The target is a lipoate--protein ligase from the TACK group, possibly just one domain of it.

Target sequence: MRRTSMGKTLKVEMTMNVSEGRIVNVTISGDFFAYPSETLEELELEIRGKTVEEALKIIDDYEGRVKLVGASLQDVKQLIQQAGREKPDRKSPA

Starting nanobody, numbered sequentially along the chain: EVQLQESGGGLVQAGGSLRLSCAASGSLSSYDFLGWYRQAPGKQREVVAVIIPGDIIKYVDSVKGRFTISRDNAKNTVYLQMNSLKPEDTAVYYCNVENIRNPGAQEWGKGTLVTVSS

Backbone model:
Amino acid sequence: MRRTSMGKTLKVEMTMNVSEGRIVNVTISGDFFAYPSETLEELELEIRGKTVEEALKIIDDYEGRVKLVGASLQDVKQLIQQAGREKPDRKSPA
Amino acid sequence: EVQLQESGGGLVQAGGSLRLSCAASGSLSSYDFLGWYRQAPGKQREVVAVIIPGDIIKYVDSVKGRFTISRDNAKNTVYLQMNSLKPEDTAVYYCNVENIRNPGAQEWGKGTLVTVSS
């Protein structure tokens, strides 16, 4: 189930396994820059298979490992929490 | 630590150009992140352009090809050349410097207003 959460500079798109309550995939995008950029990709990969609660703890571990310019990892946490509570996006025909 | 002062803002017609300057009271060479941000009325401040370690330059998509960030360490100054200006570029522009060794330790300028009329 695809879920989207939007801030002013950030978007989180999240697919969840609803029966298990676990994150299948997440994409963090927006008007910001990650330094190092590959470390944000590592974060996205590490939270696959995790619950929202587990993902938030993982994000805390990244506070000293990646810098977001124009955003913050606290913003990412809030958007992931929001996406975990929202109804799934309406699926297009196909 | 350093104090930042922006200048070069003003009123300009769409399609016009402006060059912003950010003068620092001290050396910029010890900062890892040098950037320009902007805040439109009723919106949060957003990043526009940044110089990051390795002298790597990044721009948000809305300004790519139109804006150029640069710096002159001898003059302790950061610049933003803004070309092909659009009304949606209207905002107060701020410069910011940050040292990666002190996360959250940032210095901001007071801002310079750019108004782009149609």

Every structure and binding outcome here is a computed prediction, not a measurement.

## Mutant 1: positions 53, 59 and 98

The mutations are P to Y at position 53, Y to W at position 59 and E to I at position 98. The predicted outcome is a large loss of binding. In the parent, here the starting nanobody, P53 in CDR2 rests against target Y35, Y59 grazes target F33, and E98 in CDR3 forms a salt bridge with target K67. Isoleucine cannot keep that charge pair, but the mutant has no reliable docked model, and the blame can't be divided.

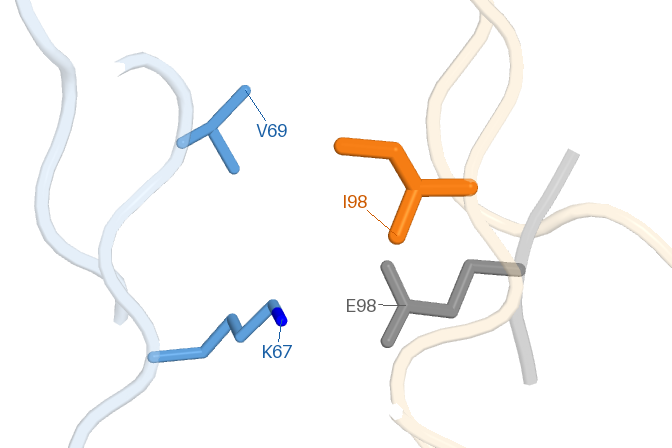
E to I at position 98 near target K67 and V69, with the old side chain in gray, the new one in orange and target residues in blue. The close-ups each come from a single predicted structure, whose polar contacts are dashed; the discussion ignores those that don't recur across predictions.

## Mutant 2: positions 53, 59 and 98

This mutant has P to R at position 53, Y to R at position 59 and E to M at position 98. It shows greatly reduced predicted binding and cannot be placed with confidence. Two ring side chains become long, charged ones, while methionine leaves target K67 without its acidic partner. Any of these could contribute.

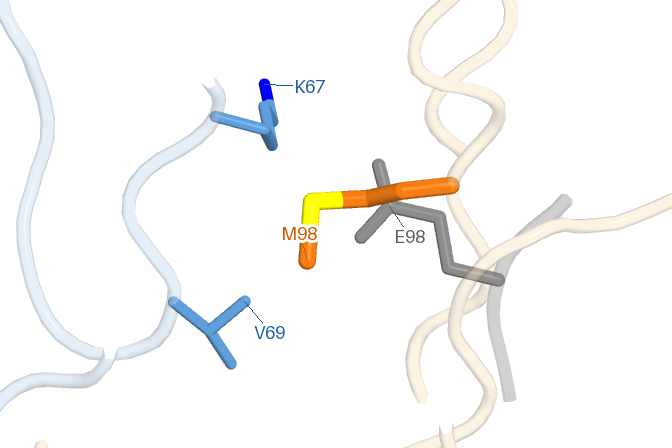
E to M at position 98, with target K67 and V69.

## Mutant 3: position 58

Carrying K to D at position 58, the binder is predicted to interact far more weakly than the parent. Its K58, in CDR2, lies against target F33, and the mutant has no dependable binding mode. Lysine's long hydrocarbon stem can cover an aromatic ring, whereas aspartate is probably too short and polar. The charge reversal may also matter.

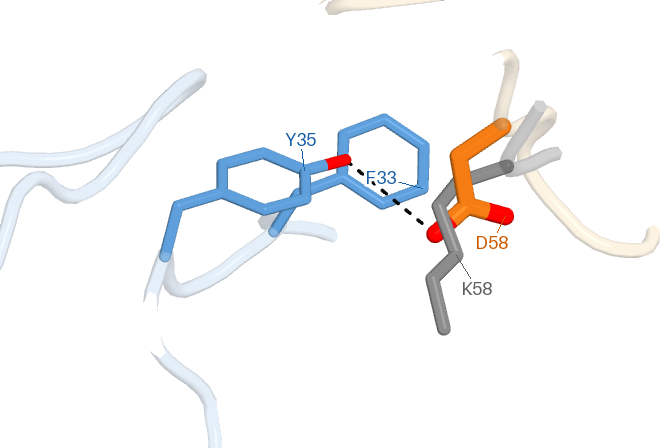
K to D at position 58, with target F33 and Y35.

## Mutant 4: positions 59, 98 and 100

With Y to L at position 59, E to N at position 98 and I to V at position 100, predicted affinity goes down. L59 skims target F33 much as tyrosine did. V100 in CDR3 keeps isoleucine's contact with target Y35 and adds target K67, but N98 only brushes that lysine.

In the binder's framework, Y37 gains packing and a backbone hydrogen bond with target G70, and V47 reaches target V69. These additions don't compensate. The missing salt bridge is a plausible cause, though it isn't isolated here.

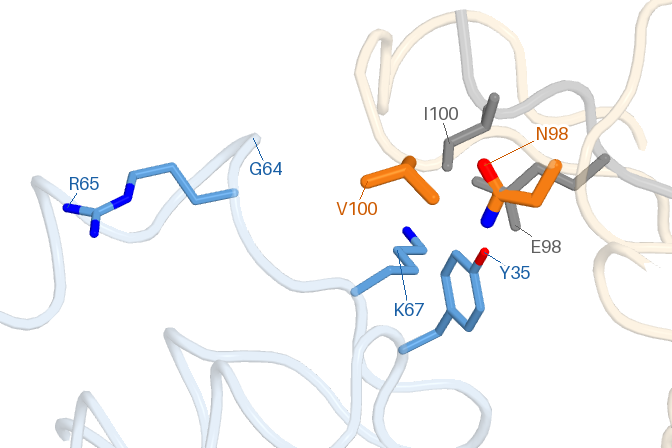
I to V at position 100 and E to N at position 98, with target Y35, G64, R65 and K67.

## Mutant 5: position 98

For E to Q at position 98, the predicted consequence is a loss in complex formation. The salt bridge to target K67 becomes a hydrogen bond. Glutamine has nearly the size and shape of glutamate and still reaches the lysine, so this clean comparison suggests that the negative charge itself matters.

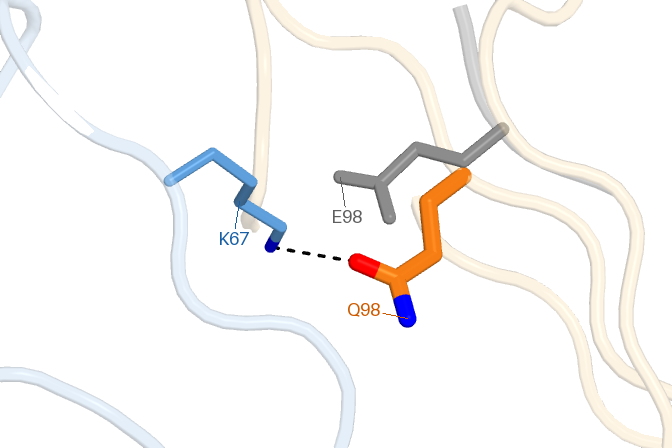
E to Q at position 98, with target K67.

## Mutant 6: position 53

The outcome of P to D at position 53 is a large drop in predicted engagement. Proline sat against target Y35, while the aspartate mutant has no trustworthy placement. A carboxylate is a poor substitute for a nonpolar ring against an aromatic face, and losing proline's rigidity may also loosen CDR2.

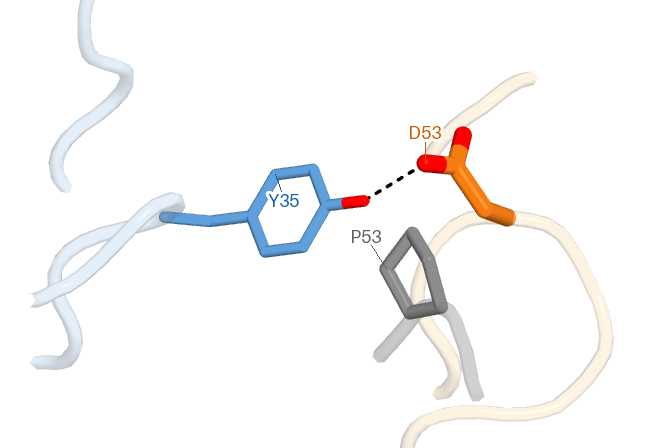
P to D at position 53, with target Y35.

## Mutant 7: position 33

The mutant with F to Y at position 33 shows sharply reduced predicted binding. The binder's F33, in CDR1, nestles among target Y35, K67 and V69, and adding just a hydroxyl leaves the complex without a convincing model. My inference is that this spot has little room for extra bulk or a polar tip.

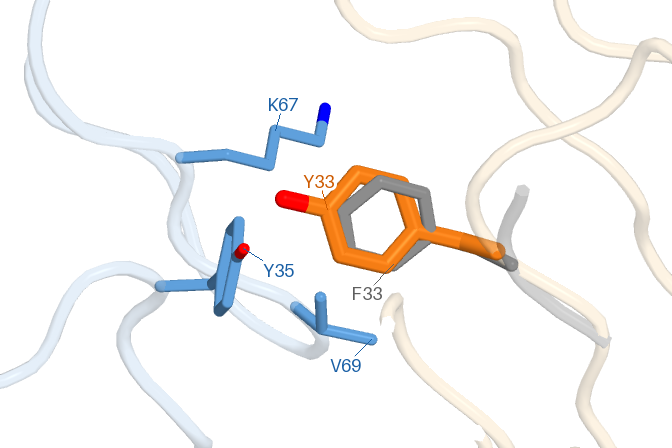
F to Y at position 33, with target Y35, K67 and V69.

## Mutant 8: positions 50, 53 and 59

Carrying V to T at position 50, P to Q at position 53 and Y to H at position 59, the binder forms a far weaker predicted interaction. The parent's V50, in CDR2, contacts target F33 and V69. Threonine brings a hydroxyl to that greasy patch, and glutamine brings an amide near target Y35. Added polarity may be the problem, but the docking is too uncertain to tell.

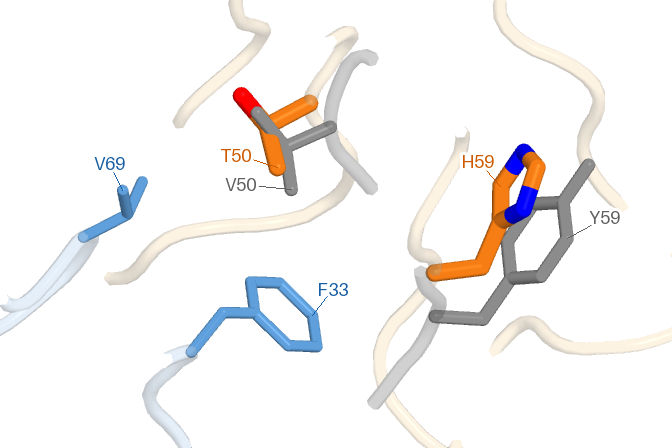
V to T at position 50 and Y to H at position 59, with target F33 and V69.

## Mutant 9: positions 33, 50 and 98

With F to L at position 33, V to A at position 50 and E to R at position 98, predicted affinity falls. The binder still docks, but L33 keeps only target V69, giving up Y35 and K67, while A50 keeps target F33 and loses V69. R98 merely grazes target L68, and its charge now matches that of target K67. Thinner packing and the missing salt bridge could each contribute.

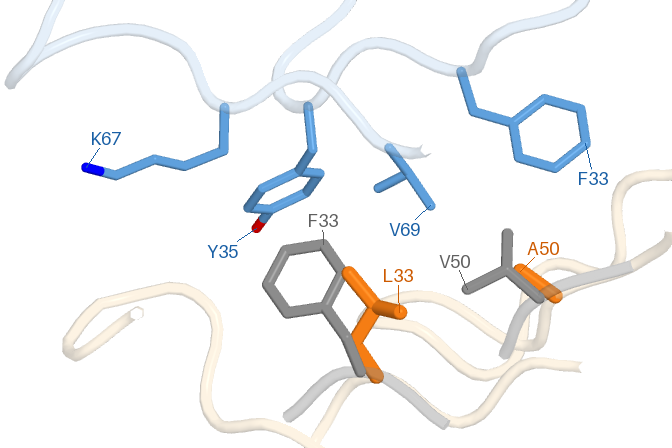
F to L at position 33 and V to A at position 50, with target F33, Y35, K67 and V69.

## Mutant 10: position 53

P to F at position 53 is predicted to set complex formation back. F53 still meets target Y35, and binder I56 joins it there, but binder V50 loses target V69. The larger ring may shift CDR2, adding contact at one spot at the expense of another.

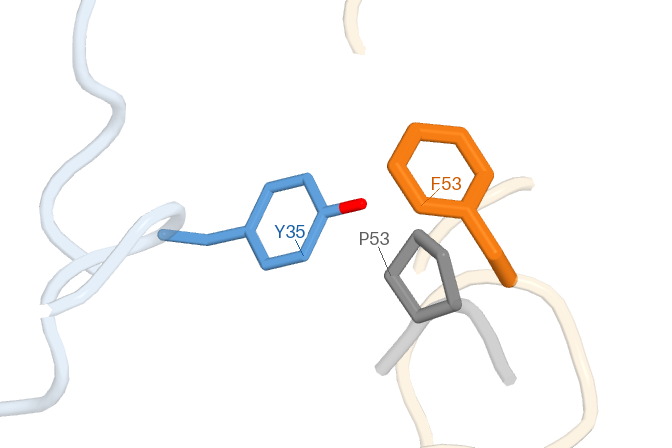
P to F at position 53, with target Y35.

## Mutant 11: positions 33, 50 and 100

The outcome of F to M at position 33, V to Q at position 50 and I to Q at position 100 is a large predicted loss, with no reliable bound structure. All three original side chains lay against target F33, Y35 or V69. A flexible chain and two polar amides probably cover that surface poorly, though their effects can't be separated.

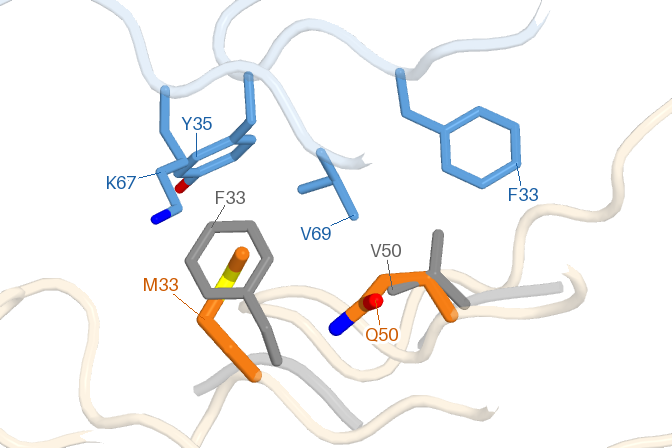
F to M at position 33 and V to Q at position 50, with target F33, Y35, K67 and V69.

## Mutant 12: positions 33, 52 and 98

This mutant combines F to W at position 33, I to L at position 52 and E to S at position 98. It shows much poorer predicted binding, and its placement is uncertain. The parent's I52 only skims target Y35. The likelier suspects are tryptophan crowding the site beside target V69 and serine dropping the salt bridge to target K67.

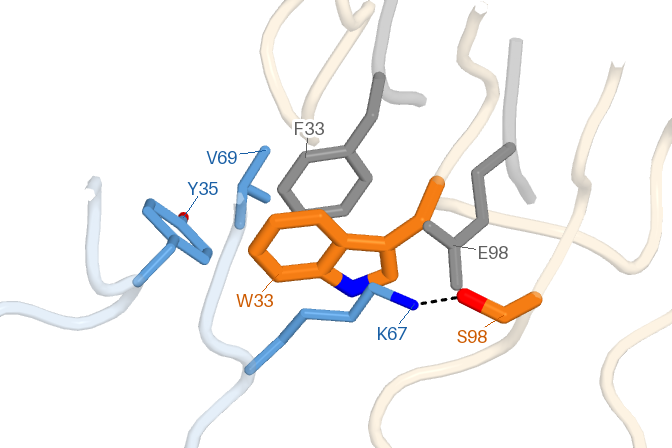
F to W at position 33 and E to S at position 98, with target Y35, K67 and V69.

## Mutant 13: positions 52, 53 and 59

Carrying I to R at position 52, P to L at position 53 and Y to S at position 59, the binder is expected to hold the target far more weakly. No clear binding mode emerges. The parent's I52 and Y59 touch the target only lightly, so losing proline against target Y35 is a candidate cause, as is a wider disturbance of CDR2.

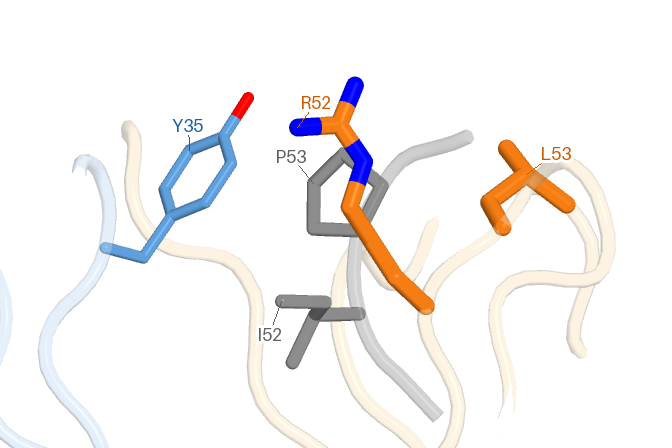
I to R at position 52 and P to L at position 53, laid onto the parent's pose, with target Y35.

## Mutant 14: positions 33, 53 and 98

With F to Y at position 33, P to L at position 53 and E to R at position 98, predicted affinity drops steeply. The complex can't be modelled dependably, as happened with tyrosine alone in mutant 7. This mutant also gives up the proline against target Y35 and the acid paired with target K67.

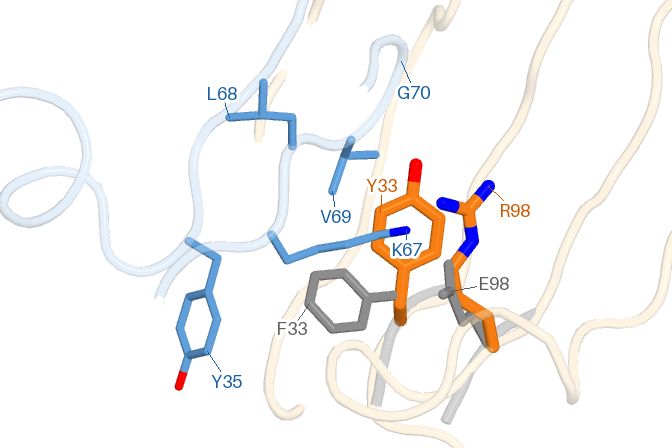
F to Y at position 33 and E to R at position 98, laid onto the parent's pose, with target Y35, K67, L68, V69 and G70.

## Mutant 15: position 100

For I to F at position 100, the predicted consequence is a gain in complex formation. Isoleucine contacted target Y35, whereas phenylalanine lies along target R65, V66 and K67. The broad ring probably covers more of this stretch, where even the basic residues offer hydrocarbon stems to lean on. This mutant becomes the parent.

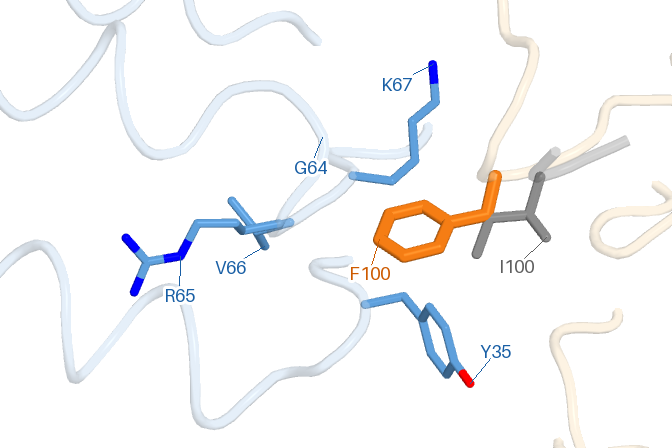
I to F at position 100, with target Y35, G64, R65, V66 and K67.

## Mutant 16: position 33

The outcome of F to N at position 33 is a large loss of predicted engagement, leaving no credible docked model. Small, polar asparagine presumably can't fill the space among target Y35, K67 and V69. Since tyrosine also fared badly, both the size and the nonpolar character of phenylalanine seem to count.

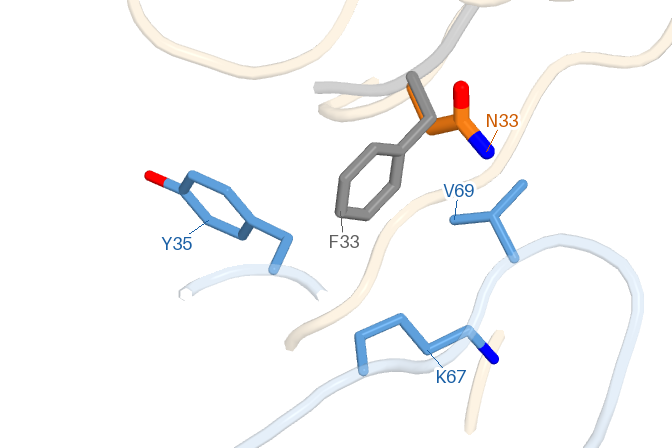
F to N at position 33, with target Y35, K67 and V69.

## Mutant 17: positions 99, 102 and 104

The mutant with N to S at position 99, N to D at position 102 and G to A at position 104 shows improved predicted binding. None of these CDR3 positions consistently touches the target before or after, although framework Y37 gains contact with target G70. A change in loop shape or charge might help, but the contacts don't establish why, and no single mutation can take the credit. All three join F100 in the new parent.

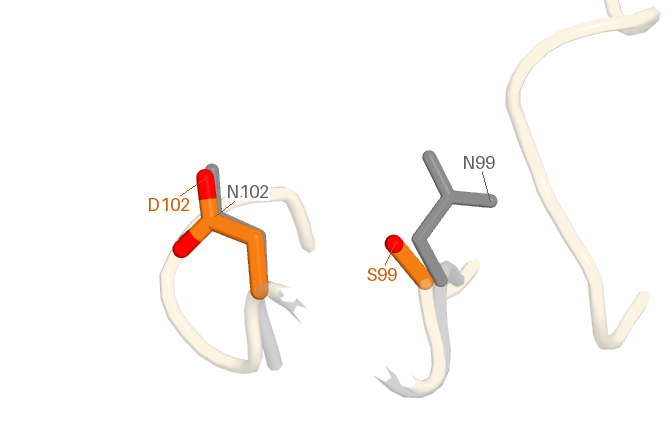
N to S at position 99 and N to D at position 102, with no target residue close enough to draw.

## Mutant 18: positions 28, 57 and 101

Carrying L to I at position 28, I to L at position 57 and R to Y at position 101, the binder roughly matches the parent in predicted binding. Positions 28 and 57 stay out of regular contact, and Y101 adds only a glancing touch on target G64, which seems too peripheral to matter. The parent stays as it is.

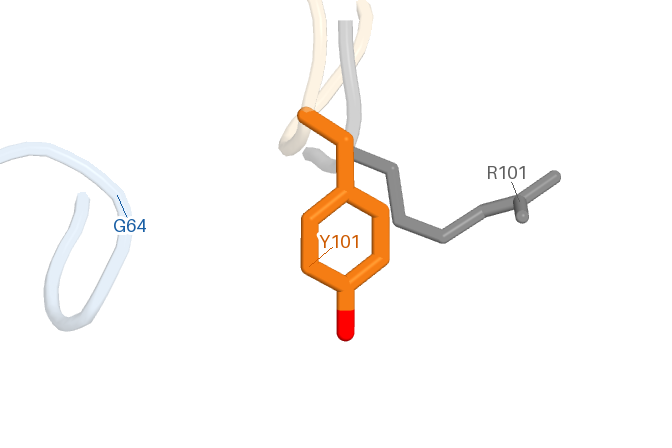
R to Y at position 101, with target G64.

## Mutant 19: position 53

With P to R at position 53, predicted affinity goes down. R53 still lies against target Y35 and binder I52 now does too, but binder F100 loses the contact it has with that tyrosine in the current parent. As with phenylalanine at position 53, a bigger side chain seems to keep the local contact while disturbing packing elsewhere.

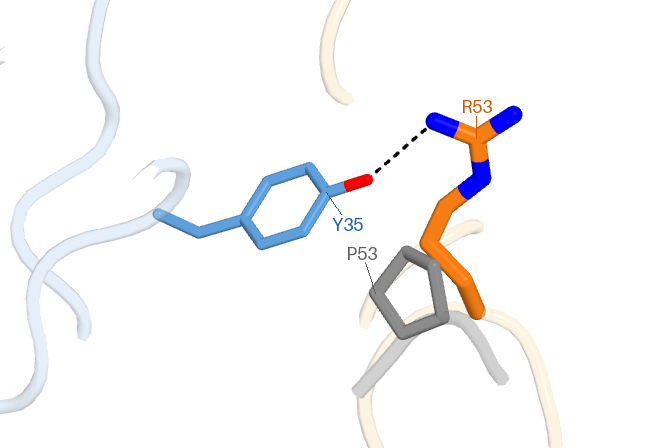
P to R at position 53, with target Y35.

## What this target wants

The best design overall is mutant 17, predicted to bind far better than the start and with a confidently modelled interface. It carries I to F at position 100, N to S at position 99, N to D at position 102 and G to A at position 104.

Final sequence: EVQLQESGGGLVQAGGSLRLSCAASGSLSSYDFLGWYRQAPGKQREVVAVIIPGDIIKYVDSVKGRFTISRDNAKNTVYLQMNSLKPEDTAVYYCNVESFRDPAAQEWGKGTLVTVSS

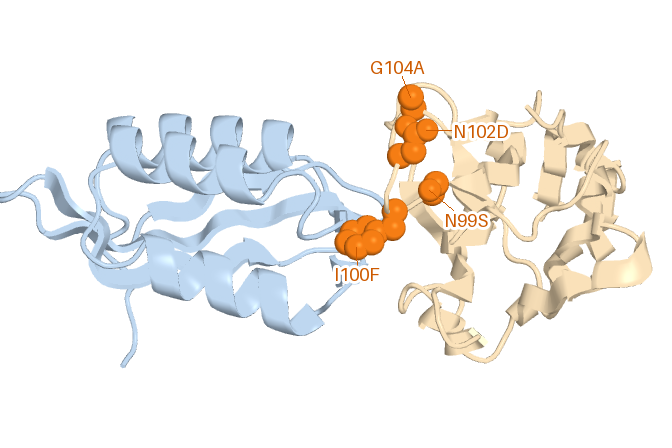
The whole final complex, with the target in pale blue, the binder in pale orange and side chains that differ from the start as orange spheres.

The predictions favor close nonpolar packing over target F33, Y35 and V69, with a salt bridge alongside. On the binder, that means phenylalanine at position 33, compact proline at 53, long-stemmed lysine at 58 and glutamate at 98 to pair with target K67. Position 100 does better with phenylalanine than isoleucine, and in the final model that ring spans target Y35 and G64 through K67. Valine at 50 looks worth keeping, though it was only changed alongside other residues.

The binder's framework contributes too, with Y37 on target G70, V47 on target F33 and G70, and V60 on target D31 and F33. Binder E46 remains near the like-charged target D31, a pairing no mutant tests. The CDR3 set of S99, D102 and A104 is favored as a group, for reasons that remain unclear.

The predictions argue against polar replacements at binder position 33, aspartate at 53 or 58, bulky side chains at 53, and losing the negative charge at 98. They also caution against chasing new contacts, since several mutants add some while giving up others and come out behind.